User: The target is a thioesterase domain-containing protein from Actinomycetota.

Target sequence: MDINRLHAISDPIERARAMNEALPDGLDKLMKIEFLSVDSKYLLAQMPVAGNNQPFGILHGGANAVLAESMASIAALFLVEPGDRAVGIQVAMTHHASAKSGIVKGEAFLIHAGRSIATYDVKIHNEDNVLSSSGQVICFLKRS

Starting nanobody, numbered sequentially along the chain: EVQLVESGGGLVQAGGSLRLSCVASGIKLFNYGMAWYRQPPGNERDWVATISDEPTIYADSVKGRFTVSRDNAKNTLYLQMNSLEPEDTATYYCWDVYRAIWGQGTLVTVSS

Computed backbone of the complex, before any changes:
Amino acid sequence: MDINRLHAISDPIERARAMNEALPDGLDKLMKIEFLSVDSKYLLAQMPVAGNNQPFGILHGGANAVLAESMASIAALFLVEPGDRAVGIQVAMTHHASAKSGIVKGEAFLIHAGRSIATYDVKIHNEDNVLSSSGQVICFLKRS
Amino acid sequence: EVQLVESGGGLVQAGGSLRLSCVASGIKLFNYGMAWYRQPPGNERDWVATISDEPTIYADSVKGRFTVSRDNAKNTLYLQMNSLEPEDTATYYCWDVYRAIWGQGTLVTVSS
């Protein structure tokens, strides 16, 4: 993944497109997470229900937690210089309503960024625009 | 069936103000992601601002001069442009991030 190129893109929608093209194989790809807008203060992404089901067919609650951590940790990469790292260290999610089909839409909002810690609020809505899950992700910023 | 229609463009003197409107039909604007872009004559489209629930984020070249707002009842997105400069001359477009839909654009010309 070419982090220098991604940092050079100021347009958050274009950065999201470049991010999706640059994603290596891994959990985000397996879950078909797609980034729609990428900025350090605000990130938009989506994820299908199909393939991420819990045993009774609705979206797995844990899939929401993975989406939340991925959104926040990706956004936090743009709080630091290229070559620095951002890693999620806590994810706490509350599930309010089911997502039965279609696409869930996630938003990550920067609440606070210090030298070493960034905190993001996350909201995830189902295809009917009902708040399905919400919570907070704390990221550790590894600066050189 | 889904349409975005921009309006409010025109000729304005440097230092002046304009408010652009983007009226949507066939969708509800307030479901997460809209953006303003502009295309200066003979150049590529430049990103101006993105609005969601919060925060609105702006390109550095327009921070402090441009403000995005919306009116849910009218299904309309606004771009308030203040302290306009000749470099702001462009066709302005609204963009639905999720559906990848552009409006037709509205021309803004800022004279010296």

Expert: Every structure and every effect on binding here is a computed prediction, not a measurement.

User: What does p.Tyr32Lys do in the first trial?

Expert: The modelled interface deteriorates. In the parent, the best design so far, CDR1's Tyr32 lies against the target's Lys105, Glu107 and His125 and hydrogen-bonds to His125. With lysine, the model cannot place the binder reliably. Losing the ring and putting a positive charge near the target's Lys105 may both contribute.

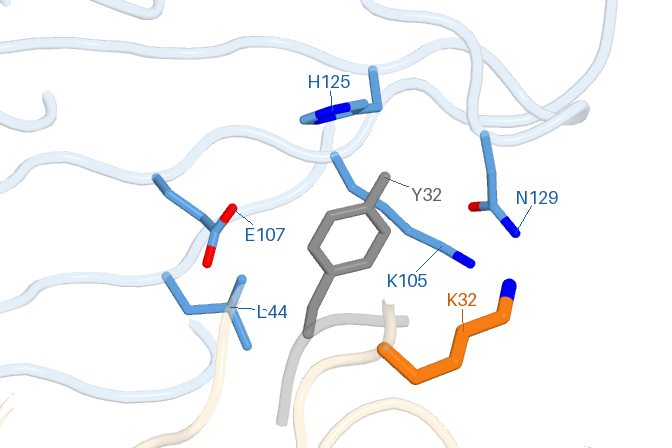
p.Tyr32Lys near the target's Lys105, Glu107 and His125, with the old side chain gray, the new one orange and target residues blue. Dashes in these pictures mark polar contacts in a single prediction; the discussion ignores those that don't recur across predictions.

User: What about p.Gly33Gln?

Expert: By the model, this variant is far less likely to bind. Gly33, also in CDR1, only grazes the target's Leu44, and glutamine leaves the binding position uncertain. There may be too little room for a long polar side chain.

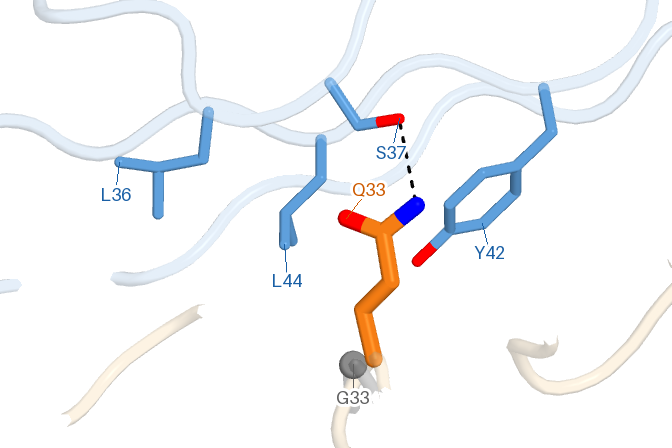
p.Gly33Gln with the target's Leu36, Tyr42 and Leu44.

User: And p.Gly33Ala?

Expert: It is predicted to be harmful too, though less severely. Even a methyl group costs the binder its well-defined placement. That suggests a tight fit by the target's Leu44, or a loop shape that depends on glycine.

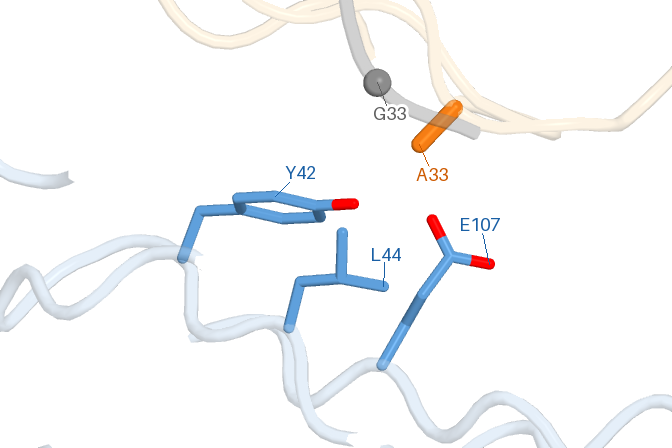
p.Gly33Ala with the target's Tyr42, Leu44 and Glu107.

User: How does p.Glu54Leu fare?

Expert: The modelled interface gets worse. Glu54 in CDR2 rests against the target's Phe109. Leucine might seem a natural partner for that ring, but no trustworthy complex emerges. The contacts don't explain why, though this position may prefer a polar residue.

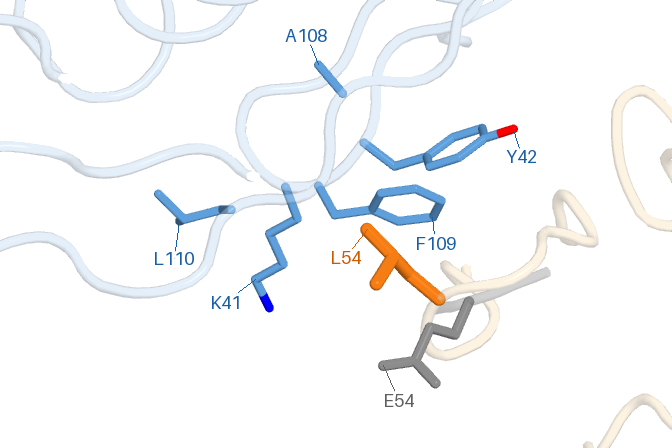
p.Glu54Leu laid onto the parent's pose, with the target's Tyr42, Phe109 and Leu110.

User: What happens with p.Gly33Asn/p.Tyr98Gln?

Expert: The pair is predicted to be harmful. Tyr98 in CDR3 ordinarily contacts the target's Leu36, Leu44 and Lys105, but this variant has no dependable docking position. The earlier trials cast suspicion on replacing the binder's Gly33, although the two effects cannot be separated.

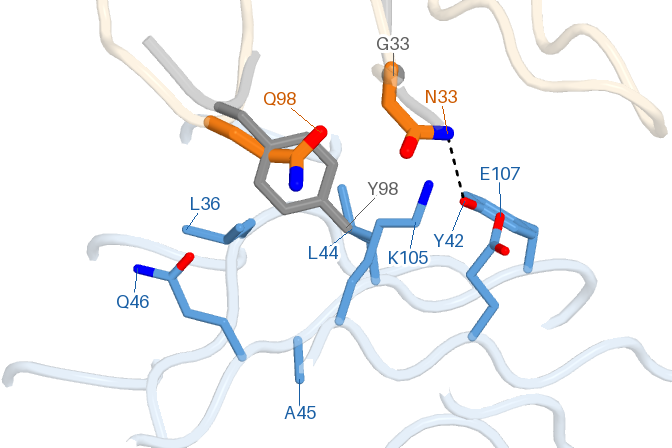
p.Gly33Asn/p.Tyr98Gln with the target's Leu36, Tyr42, Leu44 and Lys105.

User: What does p.Tyr98Ile do?

Expert: The modelled interface improves greatly, and this variant becomes the parent. Ile98 only brushes the target's Leu36, Leu44, Gln46 and Lys105, so the gains appear elsewhere. The binder's Tyr32 hydrogen-bonds to the target's Asn129, its Thr50 meets the target's Tyr42, and its Asp53 forms a backbone hydrogen bond with the target's Glu107. The binder's Ile57 does lose touch with the target's Asp39. A smaller hydrophobic side chain plausibly lets the other loops settle better.

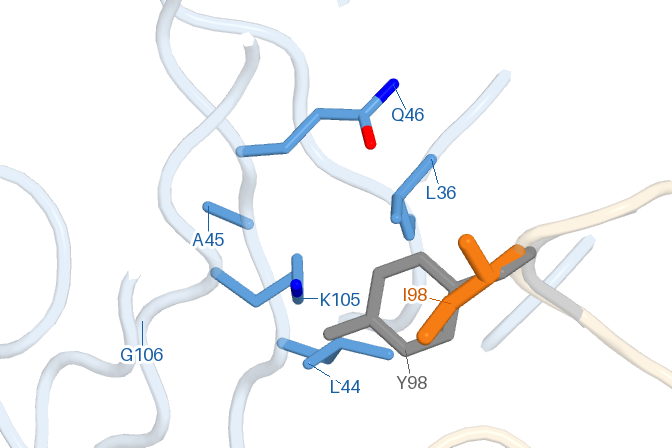
p.Tyr98Ile with the target's Leu36, Leu44, Gln46 and Lys105.

User: Next, p.Val97His?

Expert: Binding becomes much less likely, by the model. Val97 in CDR3 sits against the target's Ile13 and Leu36, where a helix and a strand form a hydrophobic patch. Histidine leaves the complex poorly defined, probably because a polar ring suits that patch badly.

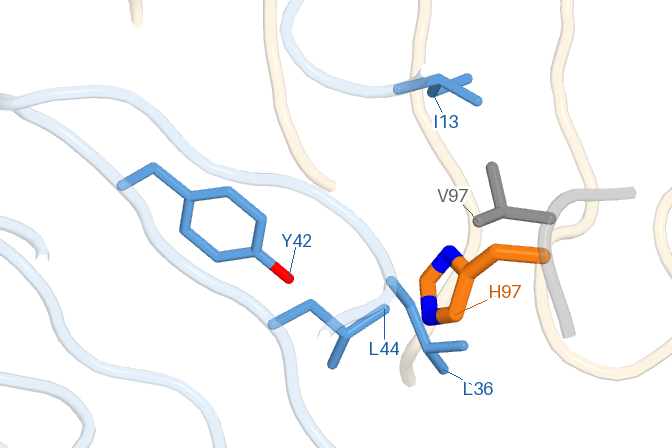
p.Val97His with the target's Ile13, Leu36 and Leu44.

User: What comes of p.Ala35Gly/p.Asp53Gly?

Expert: The modelled interface deteriorates. The binder's Ala35 lightly touches the target's Ile13, while Asp53 in CDR2 has its backbone bond with the target's Glu107 and a salt bridge to Lys123. Neither glycine keeps a lasting contact, and the binder shifts. Its Asp46 gains a salt bridge to the target's Lys41, but its Tyr32 no longer lies against the target's Leu44 and Glu107. Either swap could be responsible.

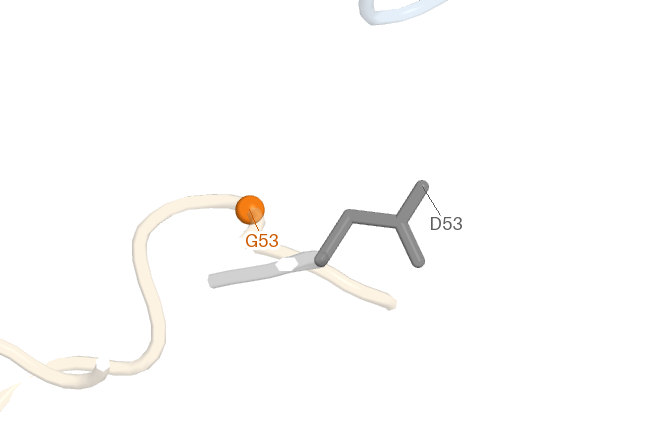
The p.Asp53Gly swap, with the parent laid onto the new pose and no target residue close enough to draw.

User: How about p.Phe30His?

Expert: This swap is predicted to be very harmful. Phe30 in CDR1 leans on the target's Asn129, a contact histidine fails to hold. The binder's Ile98 gains contact with the target's Lys105, but CDR2 loses both the Asp53 backbone bond with the target's Glu107 and the salt bridge from Glu54 to the target's Lys123. The phenyl ring may help position the binder as a whole.

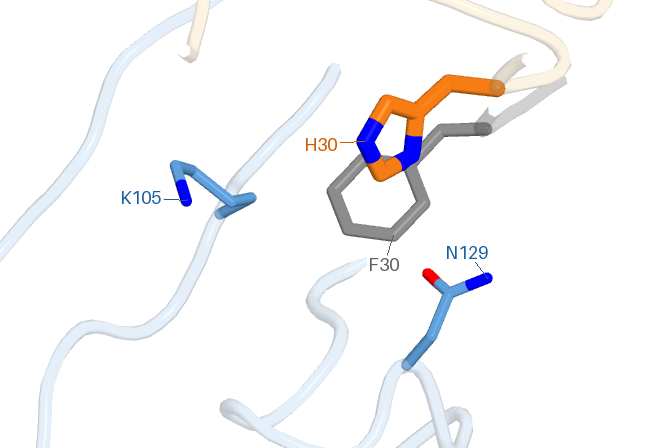
p.Phe30His with the target's Lys105 and Asn129.

User: And p.Pro55Val?

Expert: The model makes it more likely to bind, so it is the new parent. Neither residue at this CDR2 position touches the target consistently. The binder's Ile57 regains the target's Asp39, and its Glu54 moves away from the like-charged target residue Asp121, while its Thr50 loses the target's Tyr42. Removing proline's backbone constraint may let the loop adjust.

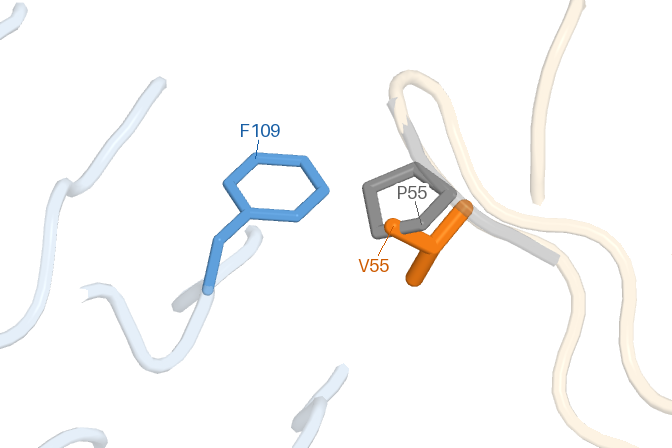
p.Pro55Val with the target's Phe109.

User: What is the result for p.Tyr32Arg/p.Val97Trp?

Expert: The modelled interface deteriorates sharply. In the parent, Tyr32 covers the target's Leu44, Lys105 and Glu107 and bonds to Asn129, while the binder's Val97 fits against the target's Ile13 and Leu36. The variant has no convincing placement. Added charge at one position and bulk at the other are both possible causes.

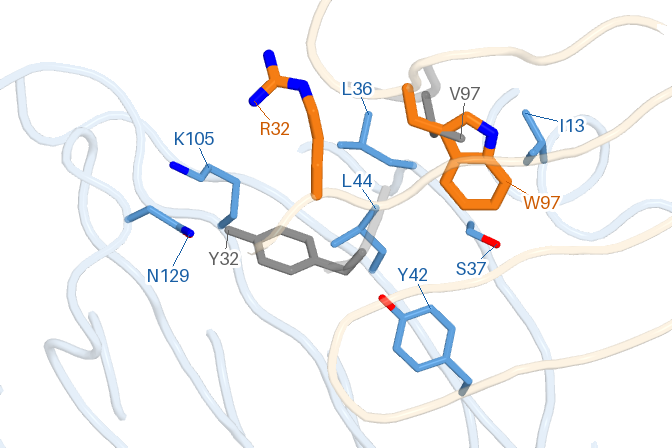
p.Tyr32Arg/p.Val97Trp laid onto the parent's pose, with the target's Ile13, Leu36, Leu44 and Lys105.

User: What about p.Asp53Ser/p.Ile57Leu?

Expert: Together they are predicted to be helpful, and both pass into the parent. The binder's Asp53 bridges to the target's Lys123 and touches Phe109, but also puts a negative charge beside the target's Glu107. Ser53 gives up those contacts, keeps the backbone bond and adds a further hydrogen bond to Glu107. The binder's Leu57 touches the target's Asp39 and Tyr42 just as isoleucine does. Trading repulsion for a hydrogen bond is an appealing explanation, but neither swap is tested alone.

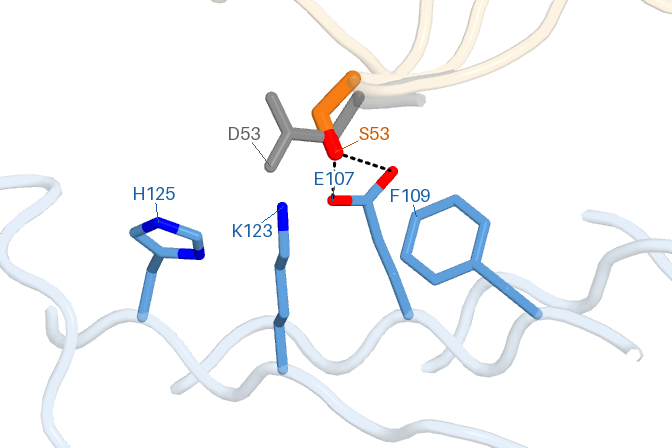
The p.Asp53Ser swap with the target's Glu107, Phe109 and Lys123.

User: What does p.Val97Ile change?

Expert: It is predicted to be harmless, with no clear gain, so the parent keeps valine. Ile97 retains the target's Ile13 and Leu36 and also reaches Leu44. The patch seems to accept a slightly larger aliphatic side chain without rewarding it.

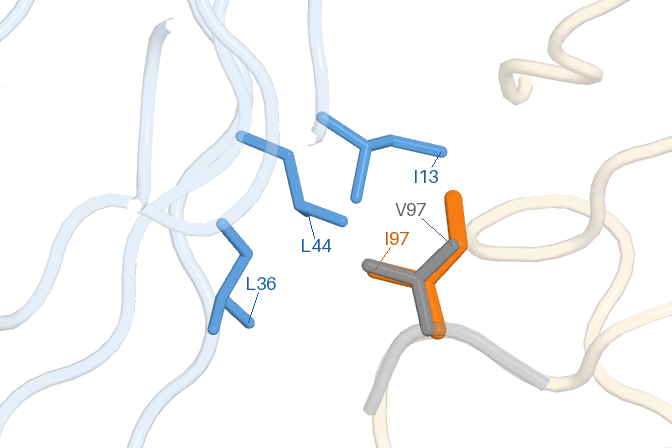
p.Val97Ile with the target's Ile13, Leu36 and Leu44.

User: How does p.Phe30His/p.Glu54Ala turn out?

Expert: This variant is much less likely to bind, by the model. The binder's His30 again misses the target's Asn129. Its Ala54 still touches the target's Phe109 but cannot form the salt bridge to Lys123, and its Leu57 loses the target's Asp39. Since p.Phe30His alone is very harmful in an earlier parent, alanine's share is unclear.

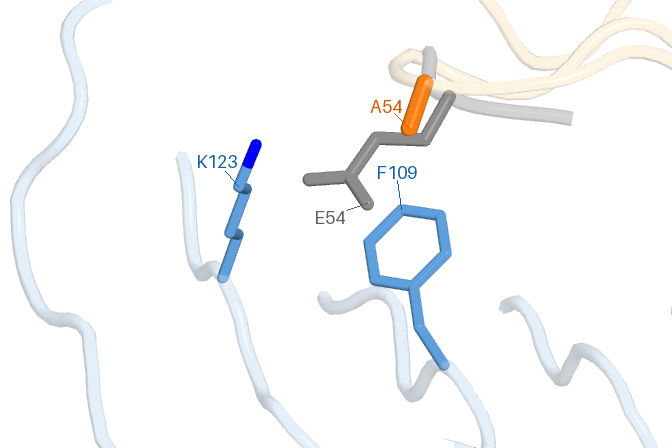
The p.Glu54Ala swap with the target's Phe109 and Lys123.

User: And p.Ser53Gly?

Expert: The modelled interface suffers badly. Glycine loses the serine's hydrogen bonds with the target's Glu107. The binder's Ser52 picks up bonds to the target's Glu107 and Tyr42, but its Glu54 parts from the target's Phe109 and Lys123, and its Leu57 from Tyr42. Ser53 appears to hold CDR2 in place, which flexible glycine may be unable to do.

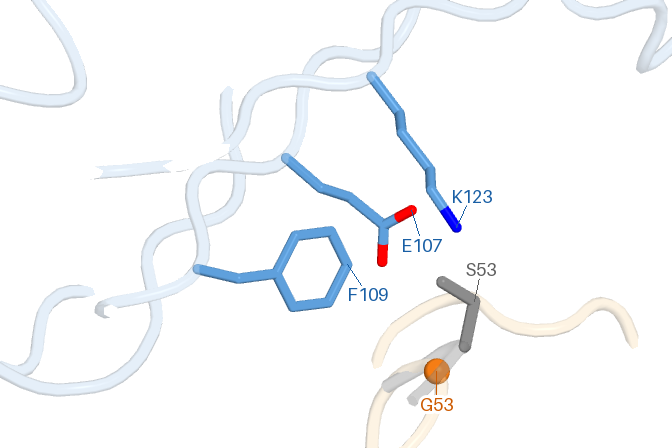
p.Ser53Gly with the target's Glu107, Phe109 and Lys123.

User: What happens with p.Glu54Asp/p.Trp95Tyr?

Expert: The modelled interface is essentially unchanged in quality, and the parent stays. The binder's shorter Asp54 keeps the target's Phe109 but loses the salt bridge to Lys123. In CDR3, Trp95 only skims the target's Ile13, whereas Tyr95 presses against it and hydrogen-bonds to the target's Arg17. A loss and a gain may cancel, or both may matter little.

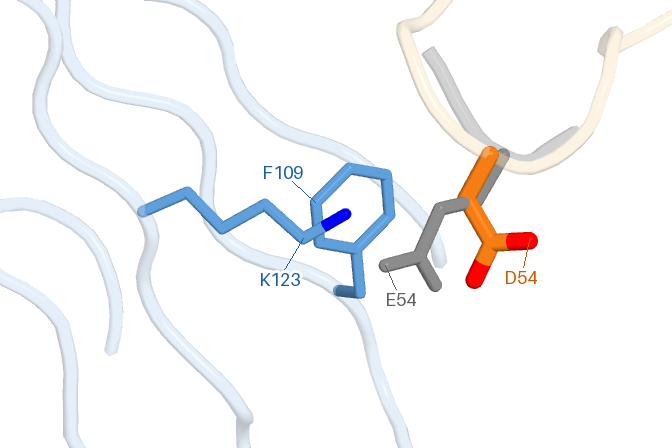
The p.Glu54Asp swap with the target's Phe109 and Lys123.

User: Which design is best overall?

Expert: The one carrying p.Asp53Ser/p.Pro55Val/p.Ile57Leu/p.Tyr98Ile. It has a confidently modelled interface and is predicted to be far more likely to bind than the starting nanobody.

Its sequence is: EVQLVESGGGLVQAGGSLRLSCVASGIKLFNYGMAWYRQPPGNERDWVATISSEVTLYADSVKGRFTVSRDNAKNTLYLQMNSLEPEDTATYYCWDVIRAIWGQGTLVTVSS

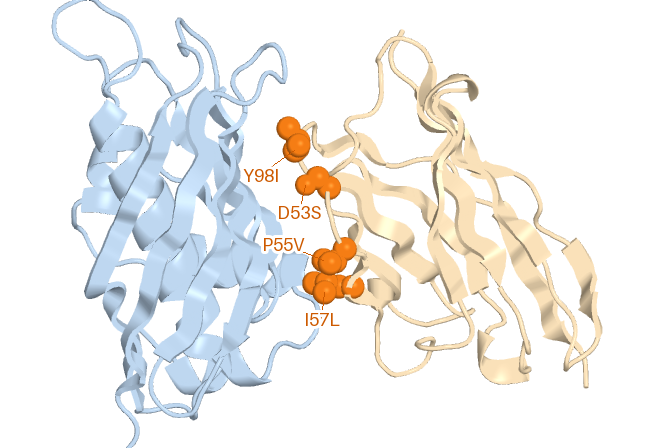
The whole final complex, with the target pale blue, the binder pale orange and the side chains that differ from the start as orange spheres.

User: What does this target want from a binder?

Expert: The predictions favor a binder that spreads across the target's strands and the neighbouring helix. In CDR1, they favor Phe30 against the target's Asn129, Tyr32 over the target's Leu44, Lys105 and Glu107, and glycine at position 33.

In CDR2, the favored arrangement has a small, neutral hydrogen-bonding residue, Ser53, facing the target's Glu107. An acidic residue at binder position 54 lies by the target's Phe109, though its salt bridge to Lys123 may be dispensable. Valine is preferred to proline at binder position 55, and an aliphatic residue at 57 meets the target's Asp39 and Tyr42.

In CDR3, modest hydrophobic side chains do best: valine or isoleucine at 97 for the target's Ile13 and Leu36, and isoleucine over tyrosine at 98. The framework's Tyr37 and Trp47 also contact the target around Asp11, but no trial tests them.

The predictions argue against histidine at binder positions 30 or 97, lysine at 32, a side chain at 33, glycine at 53 and leucine at 54. They also suggest judging a swap by the whole interface, since the largest predicted gain comes from a residue that makes lighter contact than the one it replaces.